Q: What is the target?

A: It is a bacterial PBP domain-containing protein, and the sequence used here may be just one domain of it.

Q: Here is the target sequence: MRVLLLTSGLLWATFGEAAELLVVASPQVPVEKISVKQLADIYALKKTQWSNAVPIVPVNREASSDERGRFSEAVFSMSAQELAELWNKLRFEGKSPPLTQISDHAVVGFVRSVPGAIGYISADQAPTGVKILLRLQ

And here is the starting minibinder: MSIEELRERVLRLISRLKSIAVRLDDEALRFFIAELAEQYRDAGESGDPEAAYRRLYRLARIIIAAFEEEEEAEDDDDD

Structure prediction before any mutation:
């Protein structure tokens, strides 16, 4: 006599782990992968052109988003607030800090359309028409 | 080019971008352009306003080129 009632085949393993971030880029970006250090240099406005001389156009998520907070910690070891202060300082120096998109869908749409664009999104979304250069935990 | 002329050119490009976003009915582009306009309003008080306006000018041109090609392609669509 066997009881087979205990095998529920639908196990959703959401342990409350944060979704990984995908660093996405325009198809015209000439690299297939970047390092965390290269990503930090891009978003600190230290690196402004790709190797093919196409300008880099970095895109942020909004300051209150989980994505921005996780990006700040993973790439800069900063809170979102500390990173915003870095960009405010750069703006006062006459630089253009990364501009904001308010959803992953908007990030993907912009990155797909604008040559040289790079952004980050949650792993829950399957991007189309863009490259994935890096996965951040 | 004078810094005032550069500033005015940037403003015209931002206005052109706003027009493009309306014609494309693209809300995400409209939010992006609104933030670009905020950086433009702040650029004159930055530590290097000319460099700030030049960067904004270059960025606006890149975005216009990316989205204006969609409009120009329709000009050749004639039956």
């Amino acid at each position: 006599m066997r009881v087979l009632l205990l095998t529920s085949g639908l196990l959703w393993a959401t342990f409350g782990e944060a979704a990984e971030l995908l660093v996405v880029a325009s198809p015209q970006v000439p690299v297939e992968k970047i390092s965390v250090k290269q990503l930090a240099d891009i978003y600190a406005l230290k690196k402004t052109q790709w190797s093919n001389a196409v300008p880099i156009v970095p895109v942020n998520r909004e300051a209150s988003s989980d994505e921005r907070g996780r990006f700040s910690e993973a790439v800069f070891s900063m809170s979102a607030q500390e990173l915003a202060e870095l960009w405010n300082k750069l703006r006062f120096e006459g630089k253009s800090p990364p501009l904001t998109q308010i959803s992953d869908h908007a990030v993907v749409g912009f990155v797909r359309s604008v040559p040289g664009a790079i952004g980050y999104i949650s792993a829950d979304q399957a991007p189309t028409g863009v490259k994935i250069l890096l996965r951040l935990q | 080019m004078s810094i005032e002329e550069l500033r005015e050119r940037v403003l015209r490009l931002i206005s052109r971008l706003k027009s493009i976003a309306v014609r494309l009915d693209d809300e995400a582009l409209r939010f992006f352009i609104a933030e670009l306009a905020e950086q433009y309003r702040d650029a004159g008080e930055s530590g290097d306003p000319e460099a700030a306006y030049r960067r904004l000018y270059r960025l606006a041109r890149i975005i216009i080129a990316a989205f204006e090609e969609e409009e120009e392609a329709e000009d050749d669509d004639d039956d």

Where do they meet?

A: The binder's second and third helices lie against a largely nonpolar patch that includes target Pro55, Val57, Leu99, Ile102, Phe110 and Val114. The target stretch from Arg91 to Gln101 also offers backbone groups for hydrogen bonding. All structures and outcomes here are computed by a structural model, so they are plausible but untested by experiment.

Q: Would the binder replacements Glu35→Leu and Arg55→Val together be expected to disrupt binding?

A: Yes, predicted binding is severely disrupted, and no reliable pose emerges. In the starting design, Glu35 packs against target Leu99 and Thr100 and hydrogen-bonds to Thr100, while Arg55 bonds to the backbone of target Gly94 and rests on Lys95. Neither nonpolar side chain can make such bonds, though their separate effects are unknown.

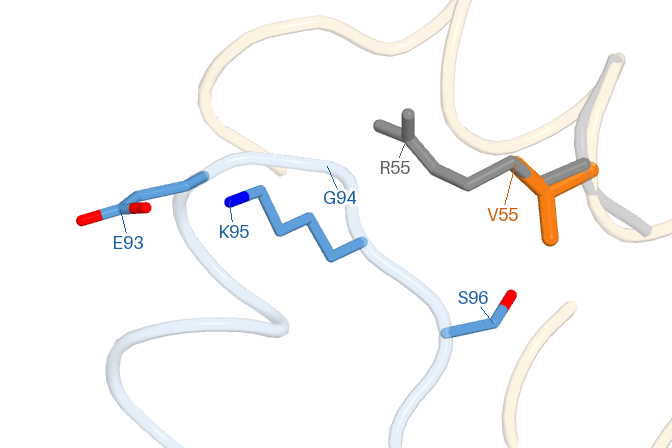
Arg55→Val near target Gly94 and Lys95, overlaid on the earlier pose, with the old side chain gray, the new one orange and target residues blue. In every panel, a dashed line is a polar contact in that particular model; the text follows the consensus of the predictions, so the two can differ.

Q: Would a variant with Ala28→Ile and Glu35→Ser be predicted to bind less well than the starting design?

A: Yes, far less well, and the model cannot place it with confidence. Binder Ala28 sits against target Ala106 and makes a backbone hydrogen bond to Gln101. Isoleucine may crowd that spot, and serine may be too short to reach target Thr100. Either could be responsible.

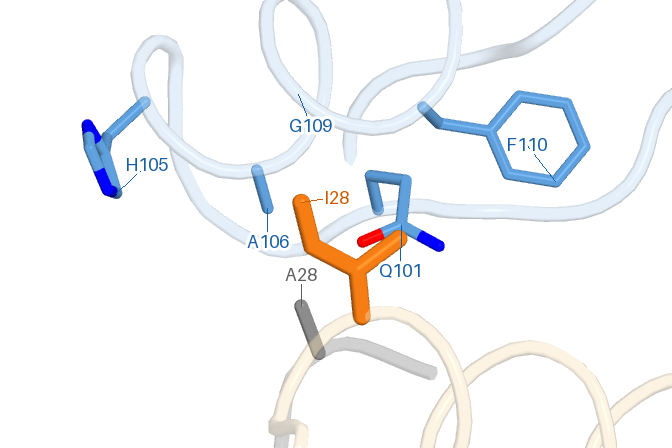
Ala28→Ile near target Gln101, Ala106 and Phe110, overlaid on the earlier pose.

Q: Tell me whether Phe67→Tyr leaves predicted binding better or worse.

A: Worse. Phe67, on the binder's third helix, packs against target Ser113 and Val114, whereas tyrosine only grazes Phe110. Binder Ala28 also loses its contacts. The added hydroxyl may be hard to accommodate where the plain ring lies.

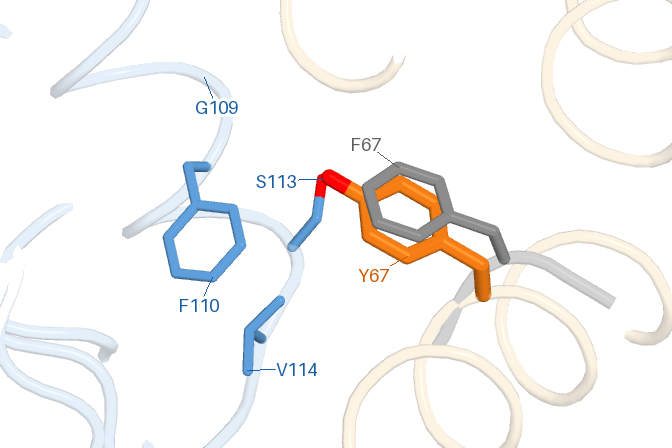
Phe67→Tyr beside target Phe110, Ser113 and Val114.

Q: Rate Gly47→Leu with Arg55→Ser as a modification to binding.

A: Neutral, most likely, in the model. In the binder's loop, Leu47 keeps glycine's backbone hydrogen bond to target Phe92 and adds packing there. Ser55 trades arginine's contacts with target Gly94 and Lys95 for a hydrogen bond to Ser96. Binder Gln39 loses its bond to target Pro97, and binder Leu59 leaves target Val57. Gains and losses may cancel.

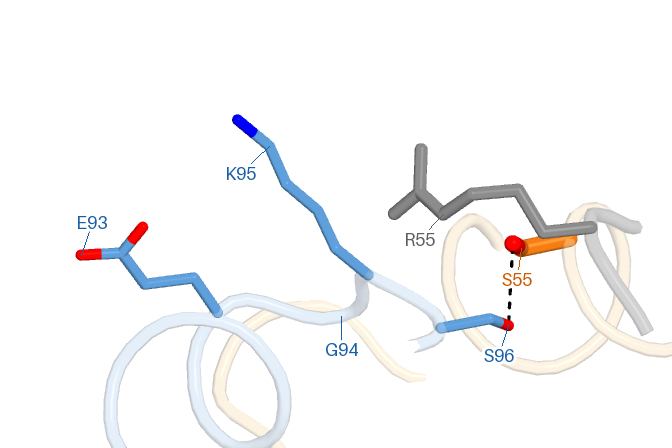
Arg55→Ser near target Gly94, Lys95 and Ser96.

Q: Say whether Ala51→Arg is expected to hurt or help binding.

A: It hurts predicted binding. Alanine, on the third helix, hardly reaches target Gly94, while arginine packs on it and bonds to the Glu93 backbone. Binder Leu59 gains contact with target Leu99, but binder Ala28 loses its bond to target Gln101. These contacts do not clearly explain the decline.

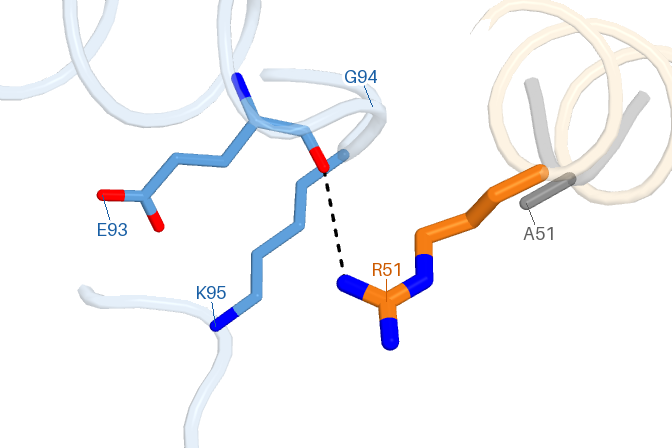
Ala51→Arg alongside target Glu93, Gly94 and Lys95.

Q: Would Phe32→Ile be expected to disrupt binding?

A: No, it enhances predicted binding, and this becomes the best design so far. From the second helix, isoleucine packs against target Leu99, Gln101 and Phe110, just as phenylalanine does. Binder Leu59 now reaches target Leu99, although binder Ala28 and Gln39 lose some packing. The smaller hydrophobic side chain may let the helices settle more comfortably on the patch.

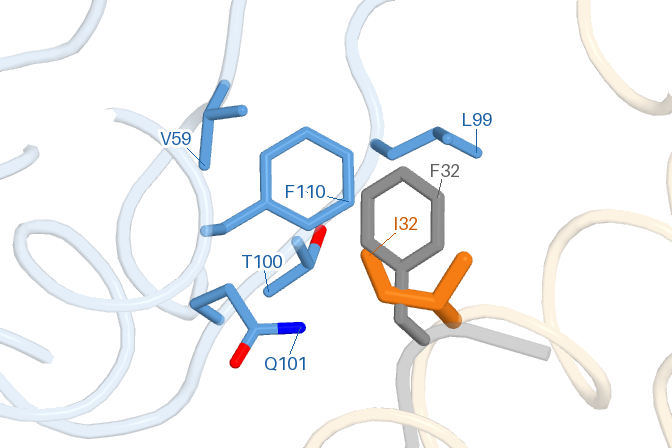
Phe32→Ile among target Leu99, Gln101 and Phe110.

Q: Would adding Glu35→Arg and Ile63→Gln give weaker predicted binding than the best design so far?

A: Yes, much weaker, with no dependable pose. Arginine puts a long, positive side chain where glutamate fits against target Thr100. Glutamine puts a polar amide where isoleucine packs on target Phe110. Both are plausible liabilities, and this variant cannot separate them.

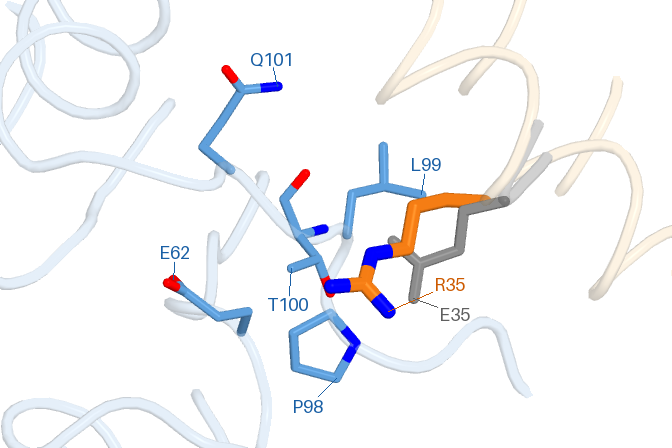
Glu35→Arg near target Leu99 and Thr100, overlaid on the earlier pose.

Q: Tell me whether Asp42→Phe with Ala51→Arg leaves predicted binding better or worse.

A: Better, and both join Ile32 in the best design so far. Phe42, on the second helix, gives up aspartate's salt bridge to target Arg91 but packs on both Arg91 and Phe92. An aromatic ring suits those flat side chains. Arg51 again contacts target Glu93 and Gly94, though it lies near the like charge of Lys95. Binder Arg55 shifts to the backbone of target Ile56, and binder Phe31 and Ile62 gain packing. Arg51's earlier showing points toward Phe42 as the cause, but Phe42 is not tested alone.

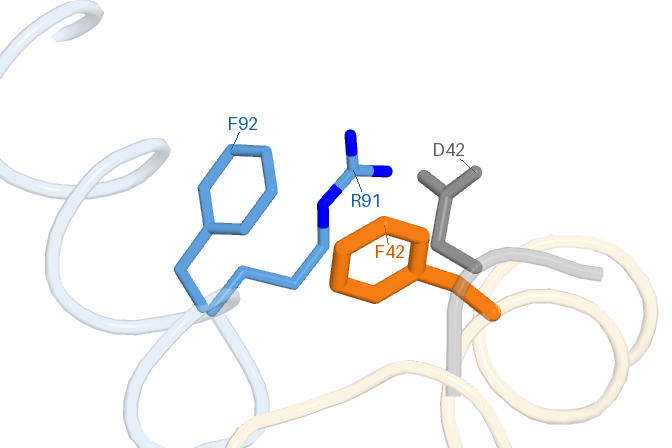
Asp42→Phe next to target Arg91 and Phe92.

Q: Rate Phe67→Tyr on this background.

A: Harmful, most likely, to predicted binding. The ring's packing on target Ser113 gives way to glancing contact with Phe110 and Val114, and binder Ile62 loses target Pro115. A decline on both backgrounds suggests that the hydroxyl suits this spot poorly.

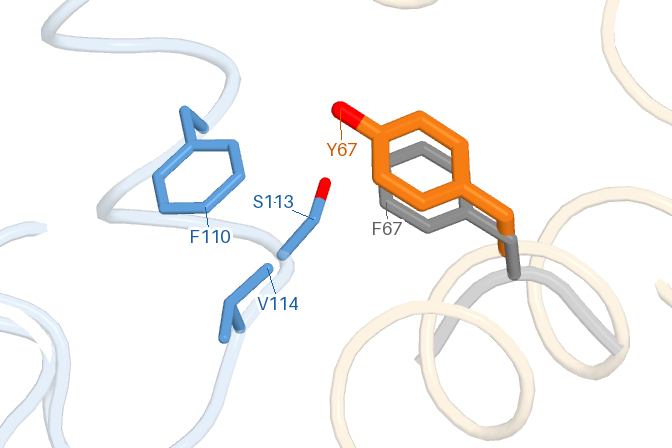
Phe67→Tyr near target Phe110, Ser113 and Val114.

Q: Say whether Glu35→Asp hurts or helps in the model.

A: It hurts predicted binding. Aspartate keeps the contact with target Leu99 and the bond to the Thr100 backbone, but no longer packs on Thr100 or bonds to its side chain. Binder Phe31 loses that threonine too. Since the charge is unchanged, shorter reach is the likely problem.

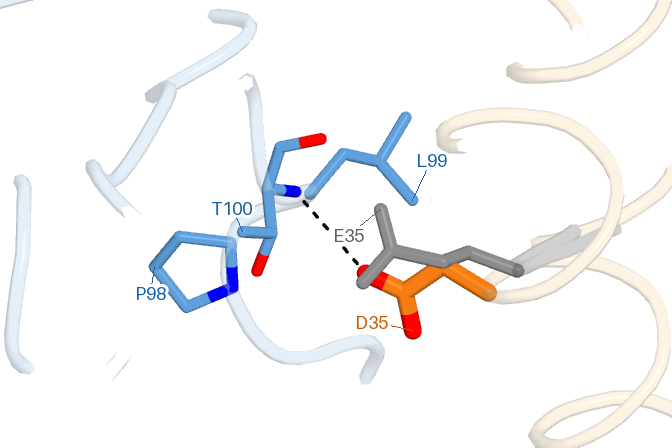
Glu35→Asp beside target Leu99 and Thr100.

Q: Would Gln39→Ala with Arg55→Asp be expected to disrupt binding?

A: No, predicted binding looks undisturbed, and the best design so far stays as it is. Alanine drops glutamine's packing on target Ser96 and its bond to the Pro97 backbone. Aspartate loses arginine's bond to target Ile56 and only brushes Gly94, Lys95 and Ser96. Those polar contacts seem dispensable, though new packing by binder Leu59 and Ile62 may compensate.

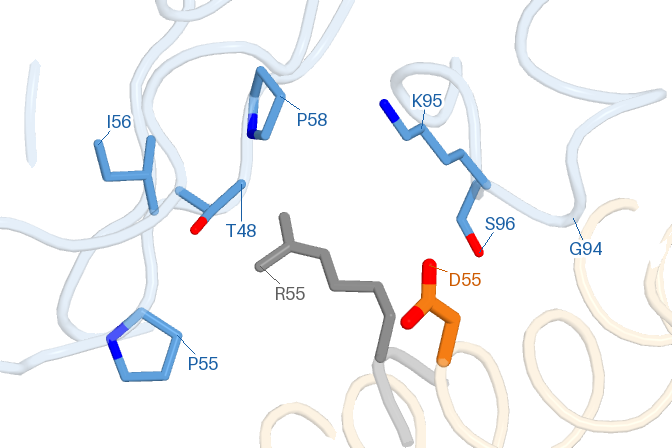
Arg55→Asp near target Ile56, Gly94, Lys95 and Ser96.

Q: Would the Asp78→Ala variant be predicted to bind less well than the best design so far?

A: No, about as well, and it is not kept. This position lies in the binder's acidic tail, where neither side chain makes lasting contact with the target.

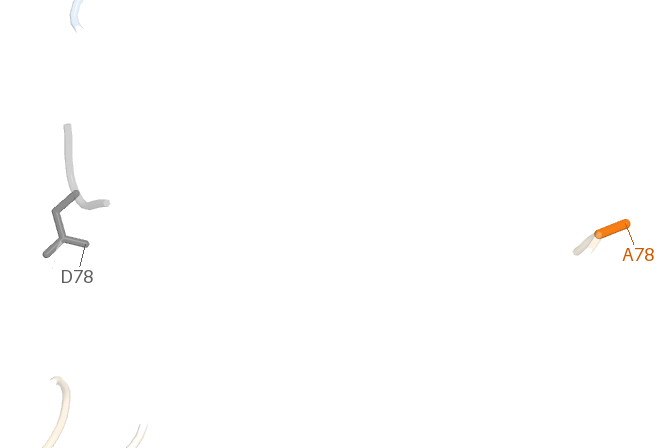
Asp78→Ala, with the old binder overlaid on the new pose and no target residue near enough to draw.

Q: Tell me whether Phe31→Tyr with Ala66→Asp leaves predicted binding better or worse.

A: Far worse, and the model finds no convincing pose. Binder Phe31 packs on target Thr100 and Ile102, and binder Ala66 sits against target Val114. Pressing a charge onto a valine is probably costlier than adding a hydroxyl to a ring, but this pair alone cannot show that.

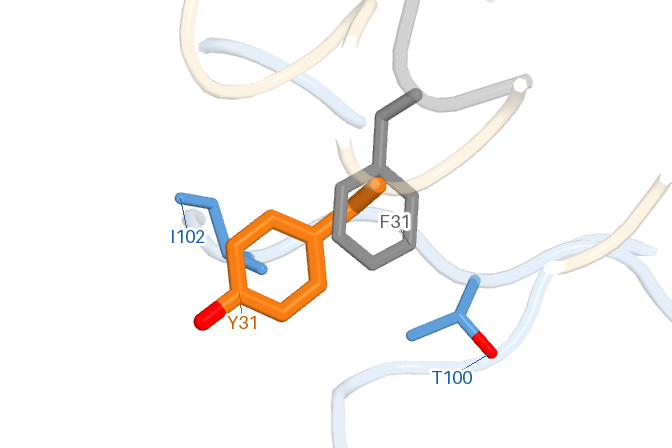
Phe31→Tyr beside target Thr100 and Ile102.

Q: Rate Ala28→Arg with Ala66→Met.

A: Very harmful, most likely, as the predicted complex has no trustworthy pose. These alanines lie close to the target, Ala28 at its Gln101 and Ala66 at its Val114. Long side chains could hold the helices away from the surface, although either replacement might account for the result.

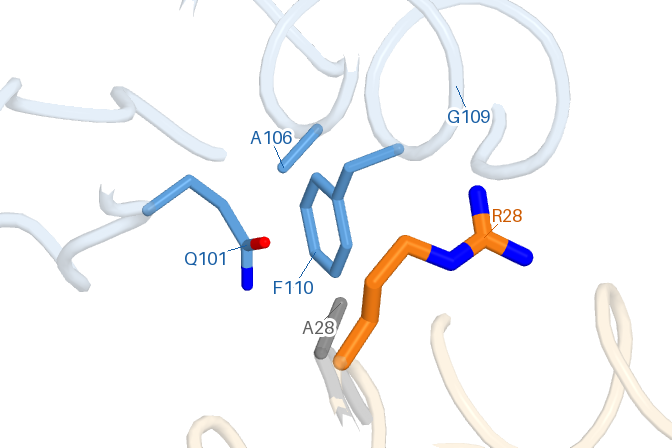
Ala28→Arg near target Gln101, Ala106 and Phe110, overlaid on the earlier pose.

Q: Say whether Glu35→Gln with Arg58→Glu hurts or helps.

A: It helps predicted binding, and both are carried into the best design so far. Gln35 keeps the packing on target Thr100 and the bond to its backbone, while losing the side-chain bond and the Leu99 contact. Glu58, on the third helix, still packs on target Pro55 but lacks arginine's bond to the backbone of target Ala53. The contacts alone do not explain the gain. Glutamine has glutamate's reach and may be easier to bury, but the credit cannot be divided.

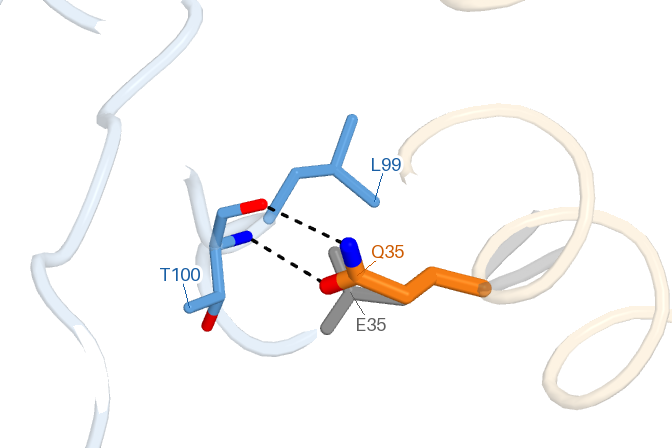
Glu35→Gln beside target Leu99 and Thr100.

Q: Would Phe31→Tyr with Glu58→Asp be expected to disrupt binding?

A: No, predicted binding looks much the same, and neither is kept. Tyrosine preserves the ring's packing on target Thr100 and Ile102. The shorter aspartate only skims target Pro55, so glutamate's packing there seems to matter little.

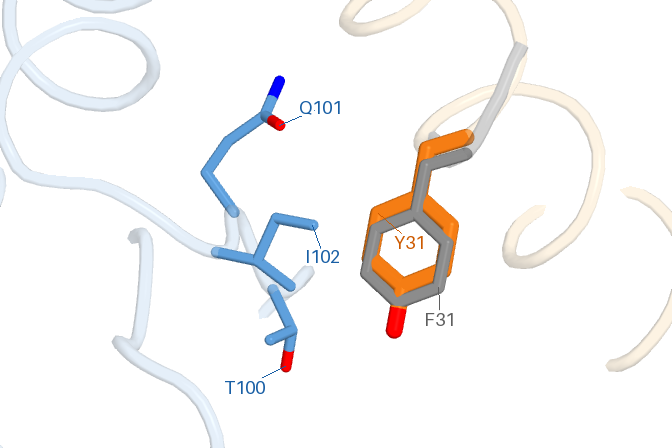
Phe31→Tyr with target Thr100, Gln101 and Ile102.

Q: Would a variant with Phe31→Tyr and Arg51→Ala be predicted to bind less well than the best design so far?

A: No, about as well, and it is not adopted. Tyrosine again packs like phenylalanine. Alanine gives up the bond to target Glu93 and most contact with Gly94, but removes the like charge near Lys95. Arg51 appears unnecessary, which supports Phe42 as the source of their shared gain.

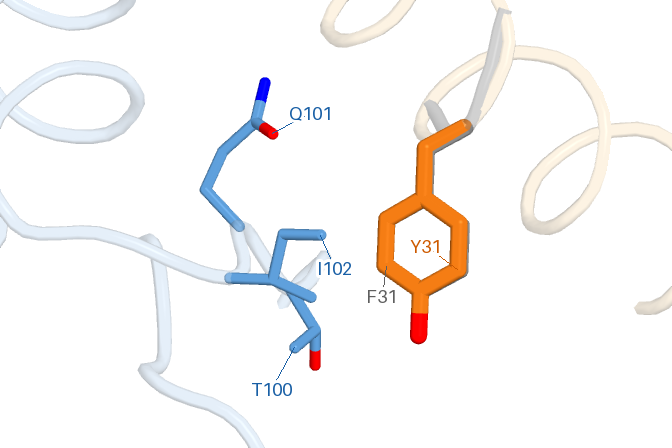
Phe31→Tyr near target Thr100, Gln101 and Ile102.

Q: Tell me whether Phe31→Tyr alone leaves predicted binding better or worse.

A: Neither; it looks about equal, and phenylalanine stays. Both rings pack on target Thr100 and Ile102. That tolerance suggests Ala66→Asp causes the earlier collapse, though the background differs.

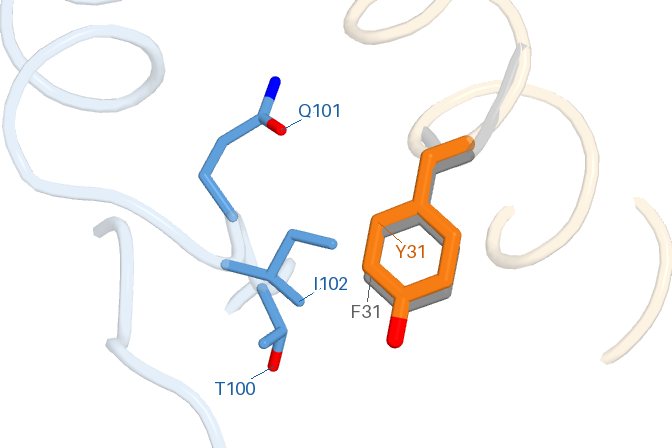
Phe31→Tyr against target Thr100 and Ile102, with Gln101 also drawn.

Q: Which design is best overall?

A: The one carrying Phe32→Ile, Glu35→Gln, Asp42→Phe, Ala51→Arg and Arg58→Glu. It is predicted to bind far better than the starting design, with a confidently modelled interface.

Its sequence is: MSIEELRERVLRLISRLKSIAVRLDDEALRFIIAQLAEQYRFAGESGDPERAYRRLYELARIIIAAFEEEEEAEDDDDD

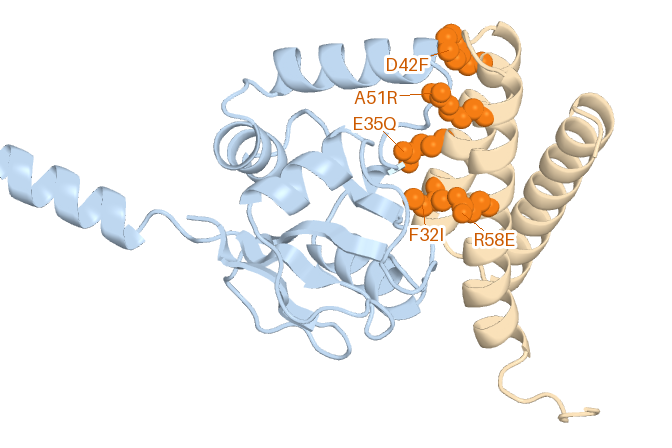
The whole final complex, with the target pale blue, the binder pale orange and the side chains that differ from the start as orange spheres.

Q: What does this target want from a binder?

A: The predictions favor a close-fitting hydrophobic face. Binder position 32 does better with isoleucine than phenylalanine against target Leu99 and Phe110. Binder Leu36, Leu59, Ile62 and Ile63 fill out that face, and position 31 accepts phenylalanine or tyrosine over target Ile102. Phenylalanine is favored at binder position 67, by target Ser113, and probably at 42, by target Arg91 and Phe92.

Binder position 35 appears to need a polar side chain of glutamine's or glutamate's length to bond and pack with target Thr100. Backbone hydrogen bonds from binder Ala28, Gly47 and Ala52 complete the modelled interface, while side chains at 39, 51, 55, 58 and 78 look more forgiving.

The predictions argue against aspartate at binder position 35 and tyrosine at 67. More tentatively, because the evidence comes from paired replacements, they discourage leucine, serine or arginine at 35, a polar residue at 63, and bulk or charge at 28 and 66.